Tuning a helical minibinder against a Cellvibrio DUF3019 protein

The target is a DUF3019 domain-containing protein from Cellvibrio, or possibly one domain of it.

Target sequence: MARFIQGIWIALLLLPVKNAYAINETTATTNPVSASLLLTPARCVALHQGQICYQRVQISWSSSAVGNYCVYMEEQAQPLHCWQEQTQGTLVFEFASDSSRLLQLKNAQQNIVAEASMEVAWVYKANTRRKTHWRLF

Starting binder sequence: NPNLTYPEYVRLYRAHLRRLRRNIRQTERDLRRMRRRGDSEEFIRLIAQFLENIRQSLESAIAEYRRVRAEHRRQNQ

The two are predicted to dock like this:
């Protein structure tokens, strides 16, 4: 009954990376899995410090090993999205937070294989001046 | 939350929509104030983008709310 809360906009699949690398089960028995997680954009700008910042983000991941992967936002038990038997995936996600958040790509064993940070910045800091420089500027 | 009943979902989601609308109105007022006092065009453009991002989030939230309600009606026919 509660499964109606999740909003998934558009999952865009990245083009298959057929020639980038070839890792199979034989070579992967001792080789570490390489994975990446990319946020586009990786920054959300709000007006005042402490205000909820809203940003549509494209989340893209890739891995050297075929498997089941999920993307999580830190401290949330439910994943944003999961993929079965894939080496890559995309998701359009509506970010909304009053603070920077870590996103994590986890494999089927719940190991974190890649991380990325969604940074939140403000035009006006607690410095009381409206022209205060951003923390990241 | 995976354990919400449909009435709980509706109540919480309507509160979410009201919060988004309130934030839009507040940001519109702030933007007018910034323009009146002659804040830099760079800051005005950044806040205008923030306002557009909230509007987009509201549009997305309304579409999702309509989708969920339509699905609920089908399940109860």
């Amino acid at each position: 009954m509660a499964r109606f809360i999740q909003g998934i906009w558009i999952a865009l699949l990245l083009l298959p990376v057929k020639n980038a690398y070839a890792i199979n089960e034989t070579t992967a028995t001792t080789n570490p899995v390489s994975a990446s997680l990319l946020l586009t954009p990786a920054r959300c700008v709000a007006l005042h410090q402490g205000q909820i910042c809203y940003q549509r983000v494209q989340i893209s991941w890739s891995s050297s090993a075929v498997g089941n992967y999920c993307v999580y936002m830190e401290e949330q038990a439910q994943p944003l999205h999961c993929w079965q038997e894939q080496t890559q995936g995309t998701l359009v996600f509506e970010f909304a937070s009053d603070s920077s958040r870590l996103l994590q790509l986890k494999n089927a064993q719940q190991n974190i294989v890649a991380e990325a940070s969604m940074e939140v910045a403000w035009v006006y800091k607690a410095n009381t001046r409206r022209k205060t420089h951003w923390r990241l500027f | 939350n995976p354990n919400l009943t449909y009435p709980e979902y509706v109540r919480l989601y309507r509160a979410h929509l009201r919060r988004l609308r309130r934030n839009i109105r507040q940001t519109e007022r702030d933007l007018r104030r910034m323009r009146r006092r002659g804040d830099s065009e760079e800051f005005i453009r950044l806040i205008a983008q923030f306002l557009e991002n909230i509007r987009q989030s509201l549009e997305s939230a309304i579409a999702e709310y309509r989708r969920v309600r339509a699905e609920h009606r089908r399940q109860n026919q």

The target site combines strand residues (Cys44 to Ala46, Cys53 to Arg56, Glu94 to Ala96) with the loop residues Leu47, His48, Gln51, Ile52, Val123 and Tyr124. The binder is a 77-residue minibinder with two helices, and at the outset it cannot be placed reliably on the target. All structures and binding outcomes here come from computation, not measurement. Each step is built on the best design so far and compared with it.

Step 1 is F50T, in the binder's second helix, and the predicted binding call is a loss. A large aromatic side chain becomes a small, branched, polar one. Neither version has a dependable pose, so contacts cannot explain the drop, and the edit is discarded.

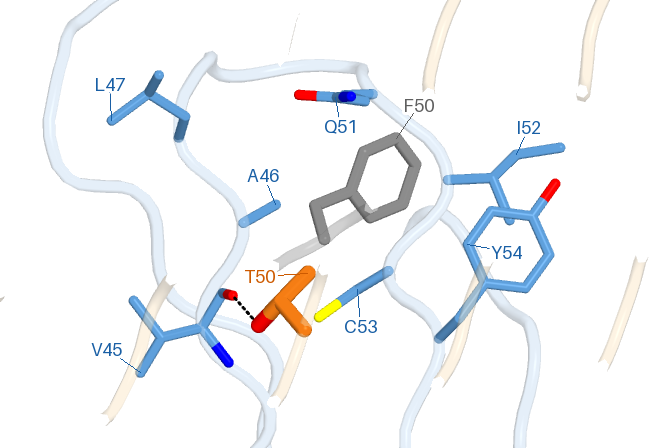
F50T, with the old side chain in gray, the new one in orange, and target residues including Val45, Cys53 and Tyr54 in blue. Here and below, any dashes link polar atoms that lie close in one sampled model; only those that persist from model to model count as bonds in the text.

Step 2, Y6I+R37N+E59L, is predicted to be unfavorable for binding. It removes a ring and a positive charge from the first helix and a negative charge from the second. The binder still finds no clear position, and the blame cannot be divided among the edits.

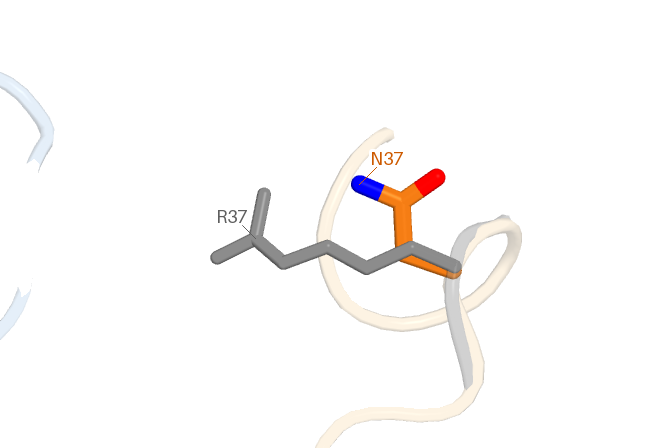
R37N, with the old binder laid onto the new pose and no target residue near enough to draw.

Step 3 tries R37A alone, and the computed flag is a possible no-op for affinity. Trimming this arginine at the end of the first helix leaves the docking as uncertain as before, so the starting design stays.

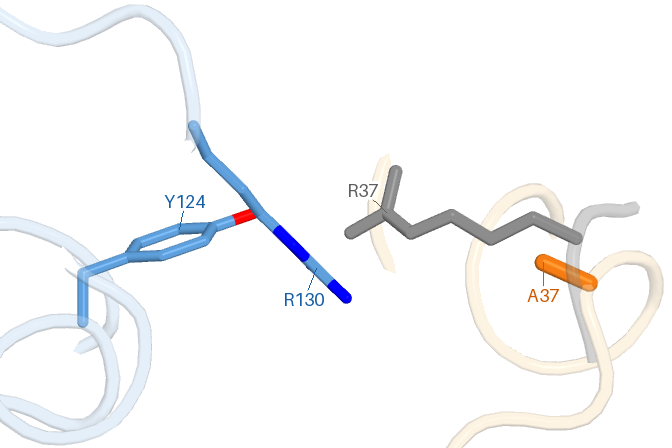
R37A, shown with target Tyr124 and Arg130.

Following Q75V in step 4, the target is expected to be bound worse than by the starting design. Valine generally suits a helix less well than glutamine, which might matter near the end of the second helix, but there is no trustworthy interface to inspect.

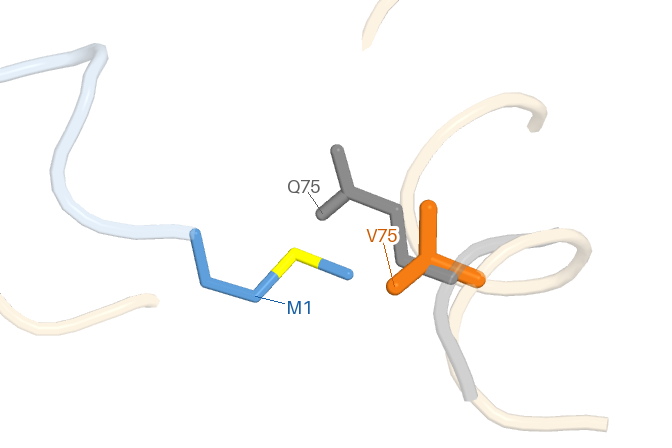
Q75V and target Met1, with the old binder laid onto the new pose.

As a result of P2R+F43T+S60R in step 5, predicted affinity decreases. The binder gains arginines in its opening loop and second helix, and loses an aromatic ring from that helix. Its placement remains unresolved, as does the cause, and none of these edits is kept.

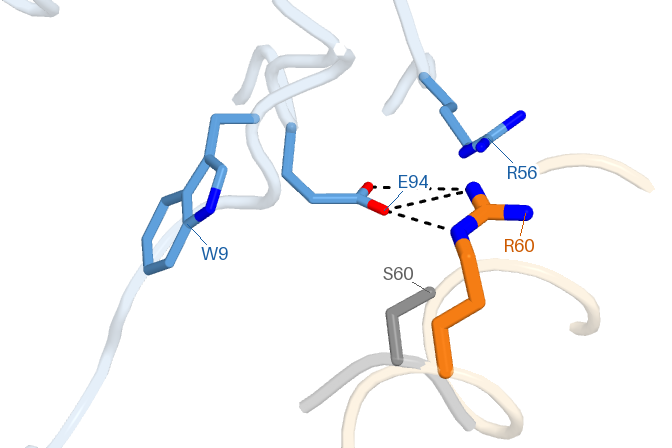
S60R, shown with target Trp9, Arg56 and Glu94.

Step 6 is F50Q, and the predicted binding call is a large gain. The binder now takes a defined pose, in which its Gln50 hydrogen bonds to the backbone of target Val45 and Tyr54 and packs against Cys53 and Tyr54. A glutamine amide can both donate and accept hydrogen bonds, which suits exposed strand backbone in a way phenylalanine cannot. Since threonine did worse here, the likely requirement is a polar group with the proper reach and geometry. F50Q is carried forward.

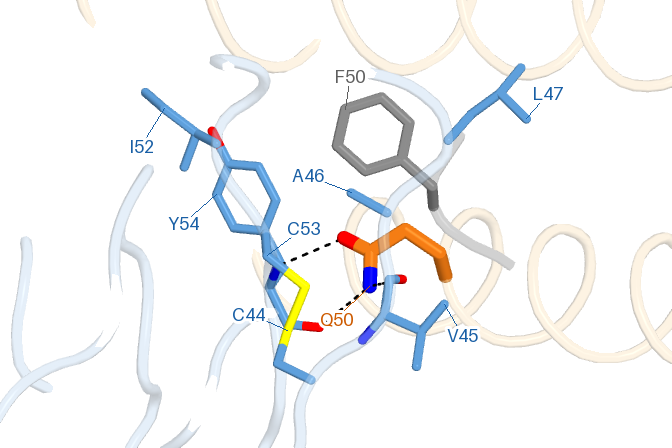
F50Q among target residues including Val45, Cys53 and Tyr54.

Step 7, N23R in the first helix, is predicted to be strongly favorable for binding. The binder's Asn23 hydrogen bonds to target Tyr54, whereas Arg23 reaches a target loop, lying against Gln51 and hydrogen bonding to it and to the backbone of Ile52. Arginine's long stem and broad, donor-rich tip plausibly fasten the first helix to this loop. The best design so far becomes F50Q+N23R.

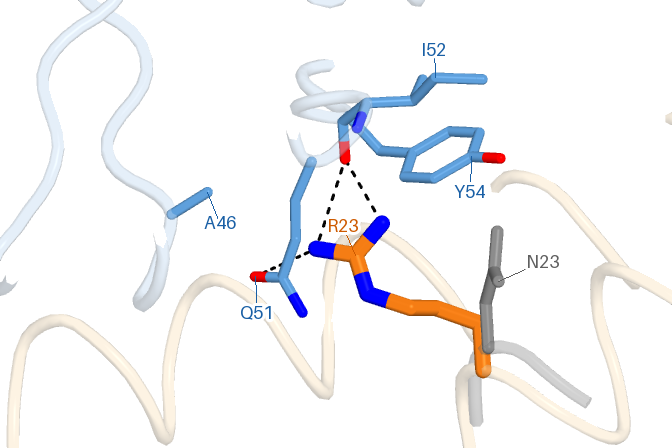
N23R, shown with target Ala46, Gln51, Ile52 and Tyr54.

Step 8, Q50V+N53Y+I54F, is flagged for a possible large loss of predicted affinity. Beforehand, binder Gln50 holds the strand backbone, binder Asn53 hydrogen bonds to target Gln55 and the Tyr54 backbone, and binder Ile54 rests on that same tyrosine. Afterward, no reliable pose remains. Replacing both amides while adding bulky rings probably spoils a close polar fit, although this step isolates no single edit. All three are dropped.

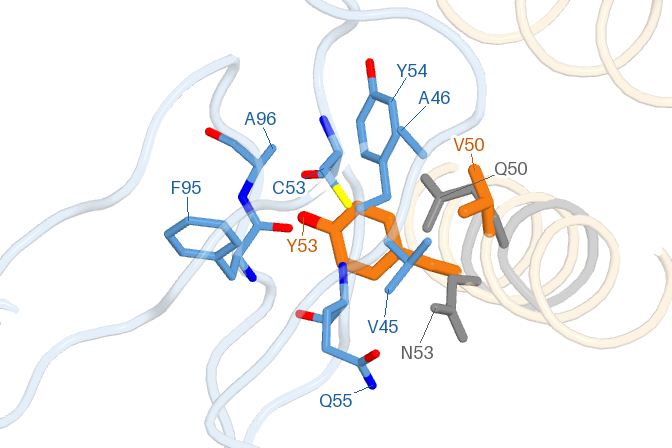
Q50V+N53Y laid onto the earlier pose, with target residues including Val45, Tyr54 and Gln55.

Following R23V in step 9, the target is expected to be bound far worse than by the best design so far. Valine cannot reproduce the arginine's hydrogen bonds to target Gln51 and Ile52. It only grazes target Tyr54, and the binder shifts, which supports reading its Arg23 as an anchor.

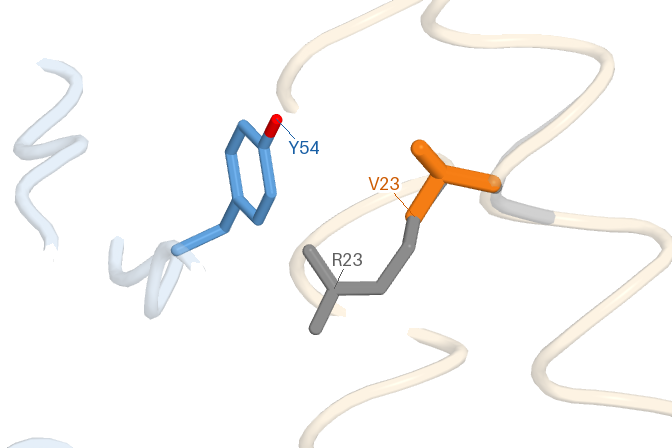
R23V and target Tyr54, with the old binder laid onto the new pose.

As a result of I54W in step 10, predicted affinity falls sharply. Binder Ile54 packs against target Tyr54, but with tryptophan there the binder no longer docks convincingly. The likeliest reading is that this spot has room for a compact hydrophobic group and too little for an indole, so isoleucine stays.

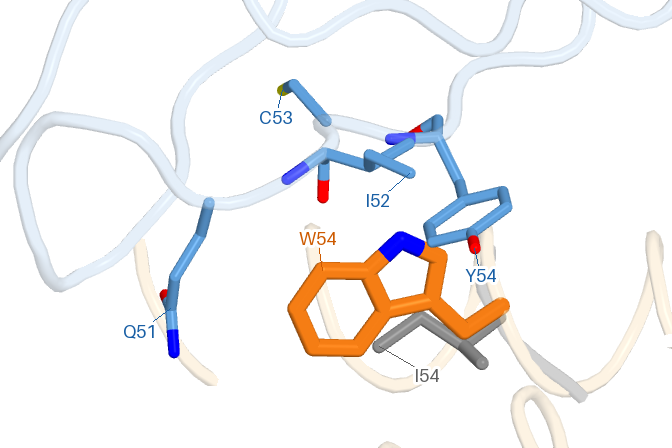
I54W laid onto the earlier pose, with target Gln51, Ile52, Cys53 and Tyr54.

Step 11 is L46I, in the second helix, and the predicted call is a loss. Both side chains touch target Val45, so the contacts alone do not explain it. The pose does move, perhaps because branching closer to the backbone changes how the helix sits against the strand. Leucine is retained.

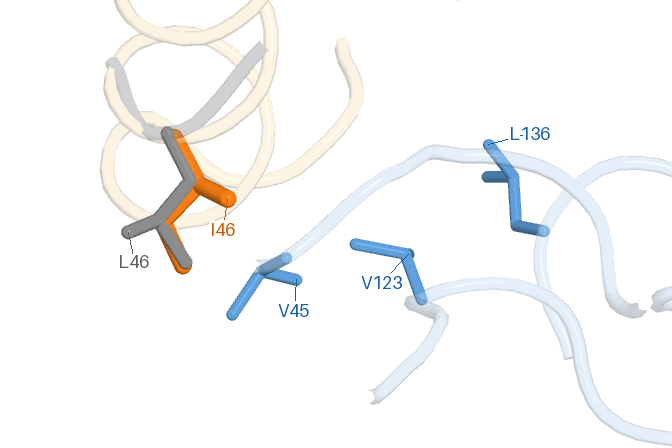
L46I, shown with target Val45, Val123 and Leu136.

Step 12, R23K, is predicted to be strongly unfavorable for binding. Lysine keeps the positive charge, yet it lies against target Tyr54 in a shifted pose, without the hydrogen bonds to Gln51 and Ile52. Taken with asparagine and valine, this suggests that the position depends on the reach and shape of arginine's guanidinium group, and that charge alone is insufficient.

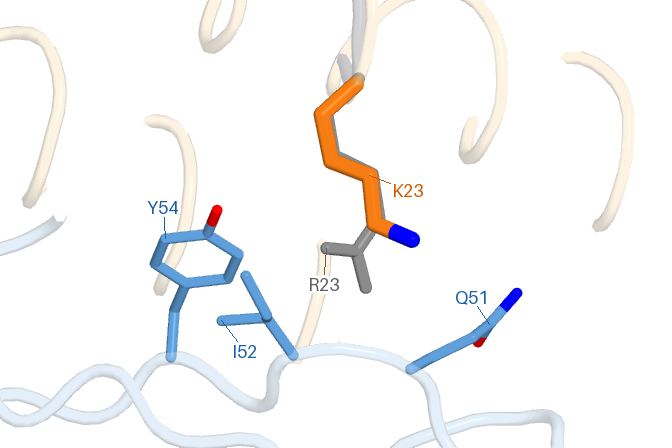
R23K and target Gln51, Ile52 and Tyr54, with the old binder laid onto the new pose.

For step 13, D39N+I47V+S60Q, the computed flag is a possible large affinity loss. In the best design so far, binder Asp39, in the loop between the helices, hydrogen bonds to target Tyr124. On the second helix, Ile47 packs against target Ala46, Leu47 and Val123, while Ser60 hydrogen bonds to target Arg56 and Glu94. The variant has no credible pose and is set aside. Each swap looks mild, but together they may loosen the interface along its length.

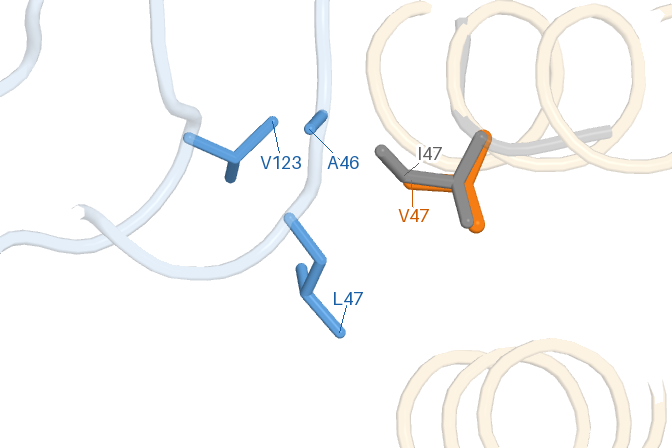
I47V laid onto the earlier pose, with target Ala46, Leu47 and Val123.

Following M34A in step 14, the target is expected to be bound much more weakly. Met34, on the binder's first helix, leans on target Leu47, while alanine makes no lasting contact. As the pose shifts, binder Asp39 also loses its hydrogen bond to target Tyr124, and binder Ile47 comes away from target Ala46 and Val123. The methionine appears to brace this whole end of the interface, and it stays.

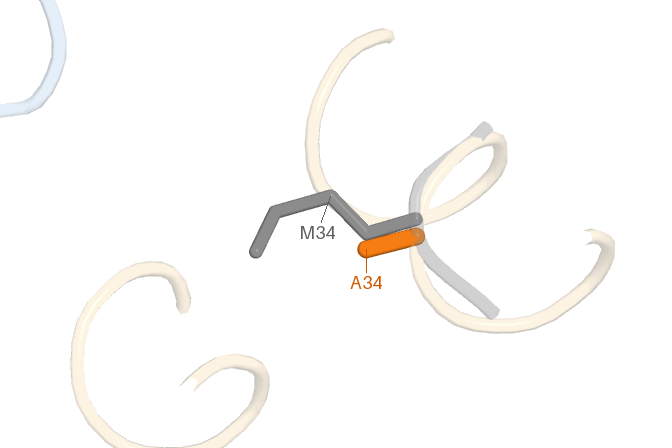
M34A, with the old binder laid onto the new pose and no target residue close enough to show.

As a result of D39L in step 15, modelled affinity decreases. Leucine is roughly aspartate's shape but cannot accept a hydrogen bond through its side chain, and it merely brushes target Tyr124 in an altered pose. The lost bond to that tyrosine is the probable cost, and the edit is dropped.

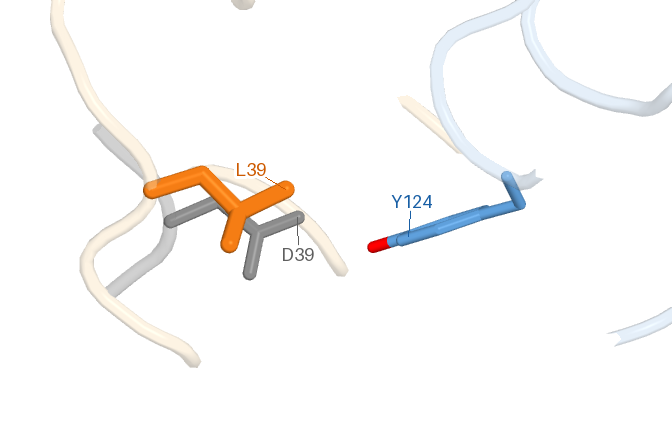
D39L, shown with target Tyr124.

Step 16 is R37K, and the predicted call is no real change. Binder Arg37 has only a glancing contact with target Tyr124 at this stage, and lysine has no persistent contact at all. There seems to be little to lose at this edge, and arginine remains.

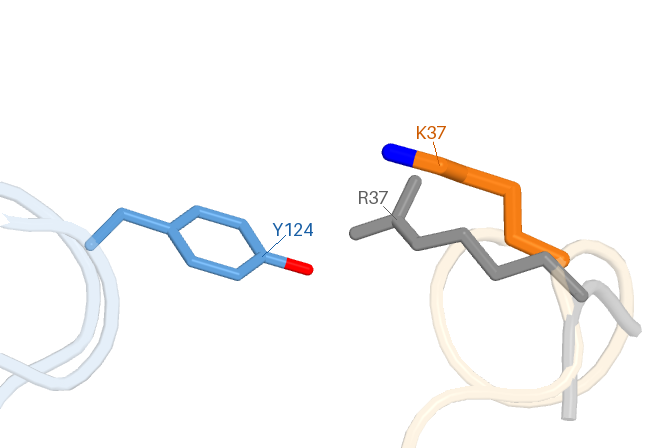
R37K, shown with target Tyr124.

Step 17, D30M+F43M+I54W, is predicted to be highly unfavorable for binding. It alters binder Asp30, which sits against target Leu47, binder Phe43, which covers target Val123 and Leu136, and binder Ile54, next to target Tyr54. The pose becomes unreliable. I54W did that by itself in step 10, so this rejected variant says little about either methionine.

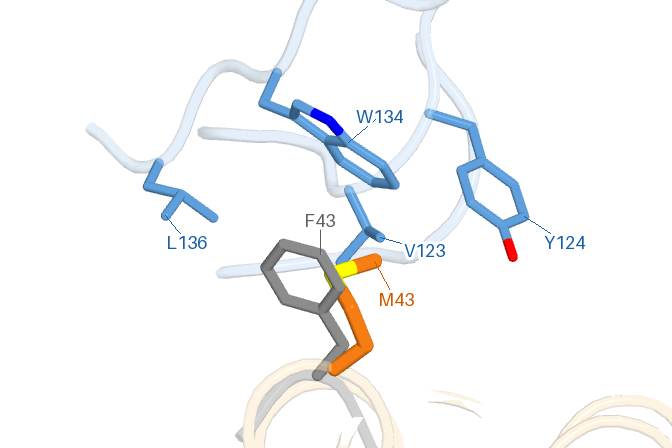
F43M laid onto the earlier pose, with target Val123, Tyr124, Trp134 and Leu136.

Step 18, L4I+F43D+S57F, is flagged for a possible gain in predicted affinity. On the second helix, binder Ser57 touches only target Tyr54, while Phe57 spreads across Tyr54, Gln55, Glu94 and Phe95. Binder Asp43 keeps the old phenylalanine's contact with target Val123 but gives up Leu136, and binder position 4 has no steady contact either way. Binder Asn53 stops packing against target Gln55, though their hydrogen bond survives. The new ring covering more strand surface is the most plausible source of the gain, but no variant tests it alone. All three edits are carried forward.

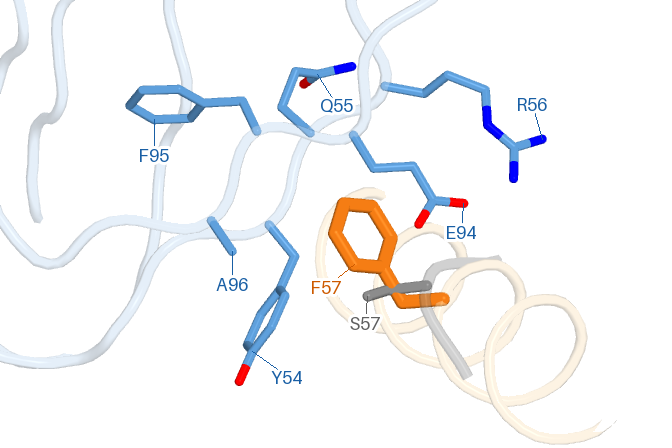
S57F among target residues including Tyr54, Gln55, Glu94 and Phe95.

Following Q50Y in step 19, the target is expected to be bound far worse than by the best design so far. The tyrosine packs against target Ala46 and Cys53 and hydrogen bonds to the Ile52 backbone, giving up glutamine's bonds to the Val45 and Tyr54 backbone. In the shifted pose, binder Asp43 gains a salt bridge to target Arg130 and binder Phe57 reaches target Ala96. However, binder Arg23 loses its hydrogen bonds to target Gln51 and Ile52 and its packing against Tyr54. The new contacts apparently cannot pay for disturbing both anchors, so glutamine stays.

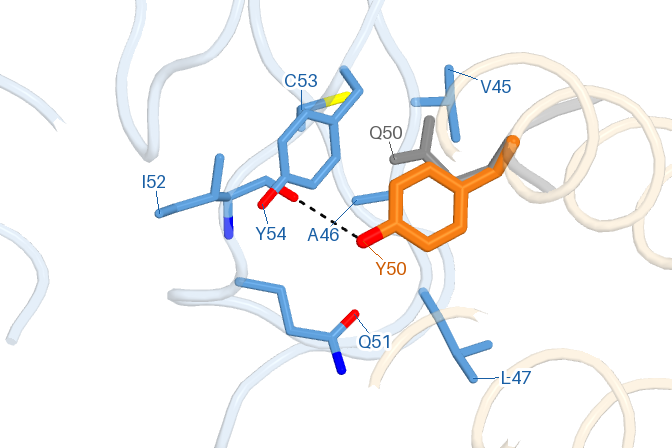
Q50Y and target residues including Val45, Ile52 and Tyr54, with the old binder laid onto the new pose.

The overall best is the step 18 design, L4I+N23R+F43D+F50Q+S57F. It is predicted to bind far better than the start, with a confidently modelled interface.

Final sequence: NPNITYPEYVRLYRAHLRRLRRRIRQTERDLRRMRRRGDSEEDIRLIAQQLENIRQFLESAIAEYRRVRAEHRRQNQ

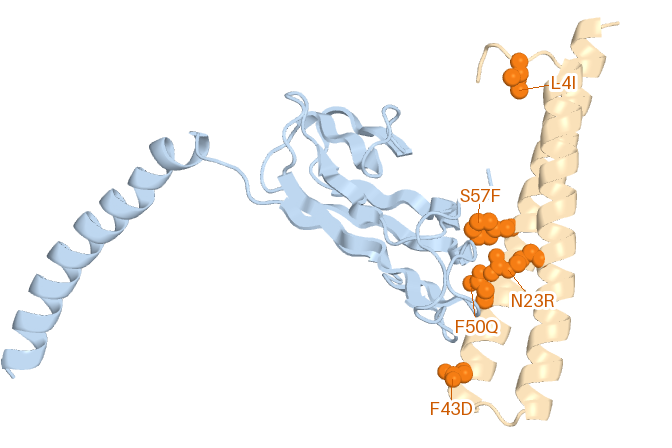
The whole final complex, with the target in pale blue, the binder in pale orange, and side chains that differ from the start as orange spheres.

Against this target, the predictions chiefly favor polar anchors that reach its backbone. Binder position 50 wants glutamine, bonding to the strand backbone at target Val45 and Tyr54, and position 23 wants arginine, holding the target loop at Gln51 and Ile52. Around target Tyr54, the favored binder places Leu20, an amide at Asn53, a compact Ile54 and an aromatic Phe57, with Ser60 hydrogen bonding to target Glu94 nearby.

At the other end, the predictions favor hydrophobic side chains at binder Met34, Leu46 and Ile47 over target Val45, Ala46, Leu47 and Val123, plus a hydrogen bond acceptor at binder Asp39 for target Tyr124. Binder Arg37 also bonds to that tyrosine in the final model, although lysine was tolerated earlier. The cases for binder Ile47, Asn53, Phe57 and Ser60 rest on contacts and combined edits, and Leu20 was never varied.

The changes to avoid in the binder are aromatic or short branched residues at 50, tryptophan at 54, alanine at 34 and leucine at 39. Even conservative swaps deserve caution, since R23K and L46I each move the pose and lower predicted affinity.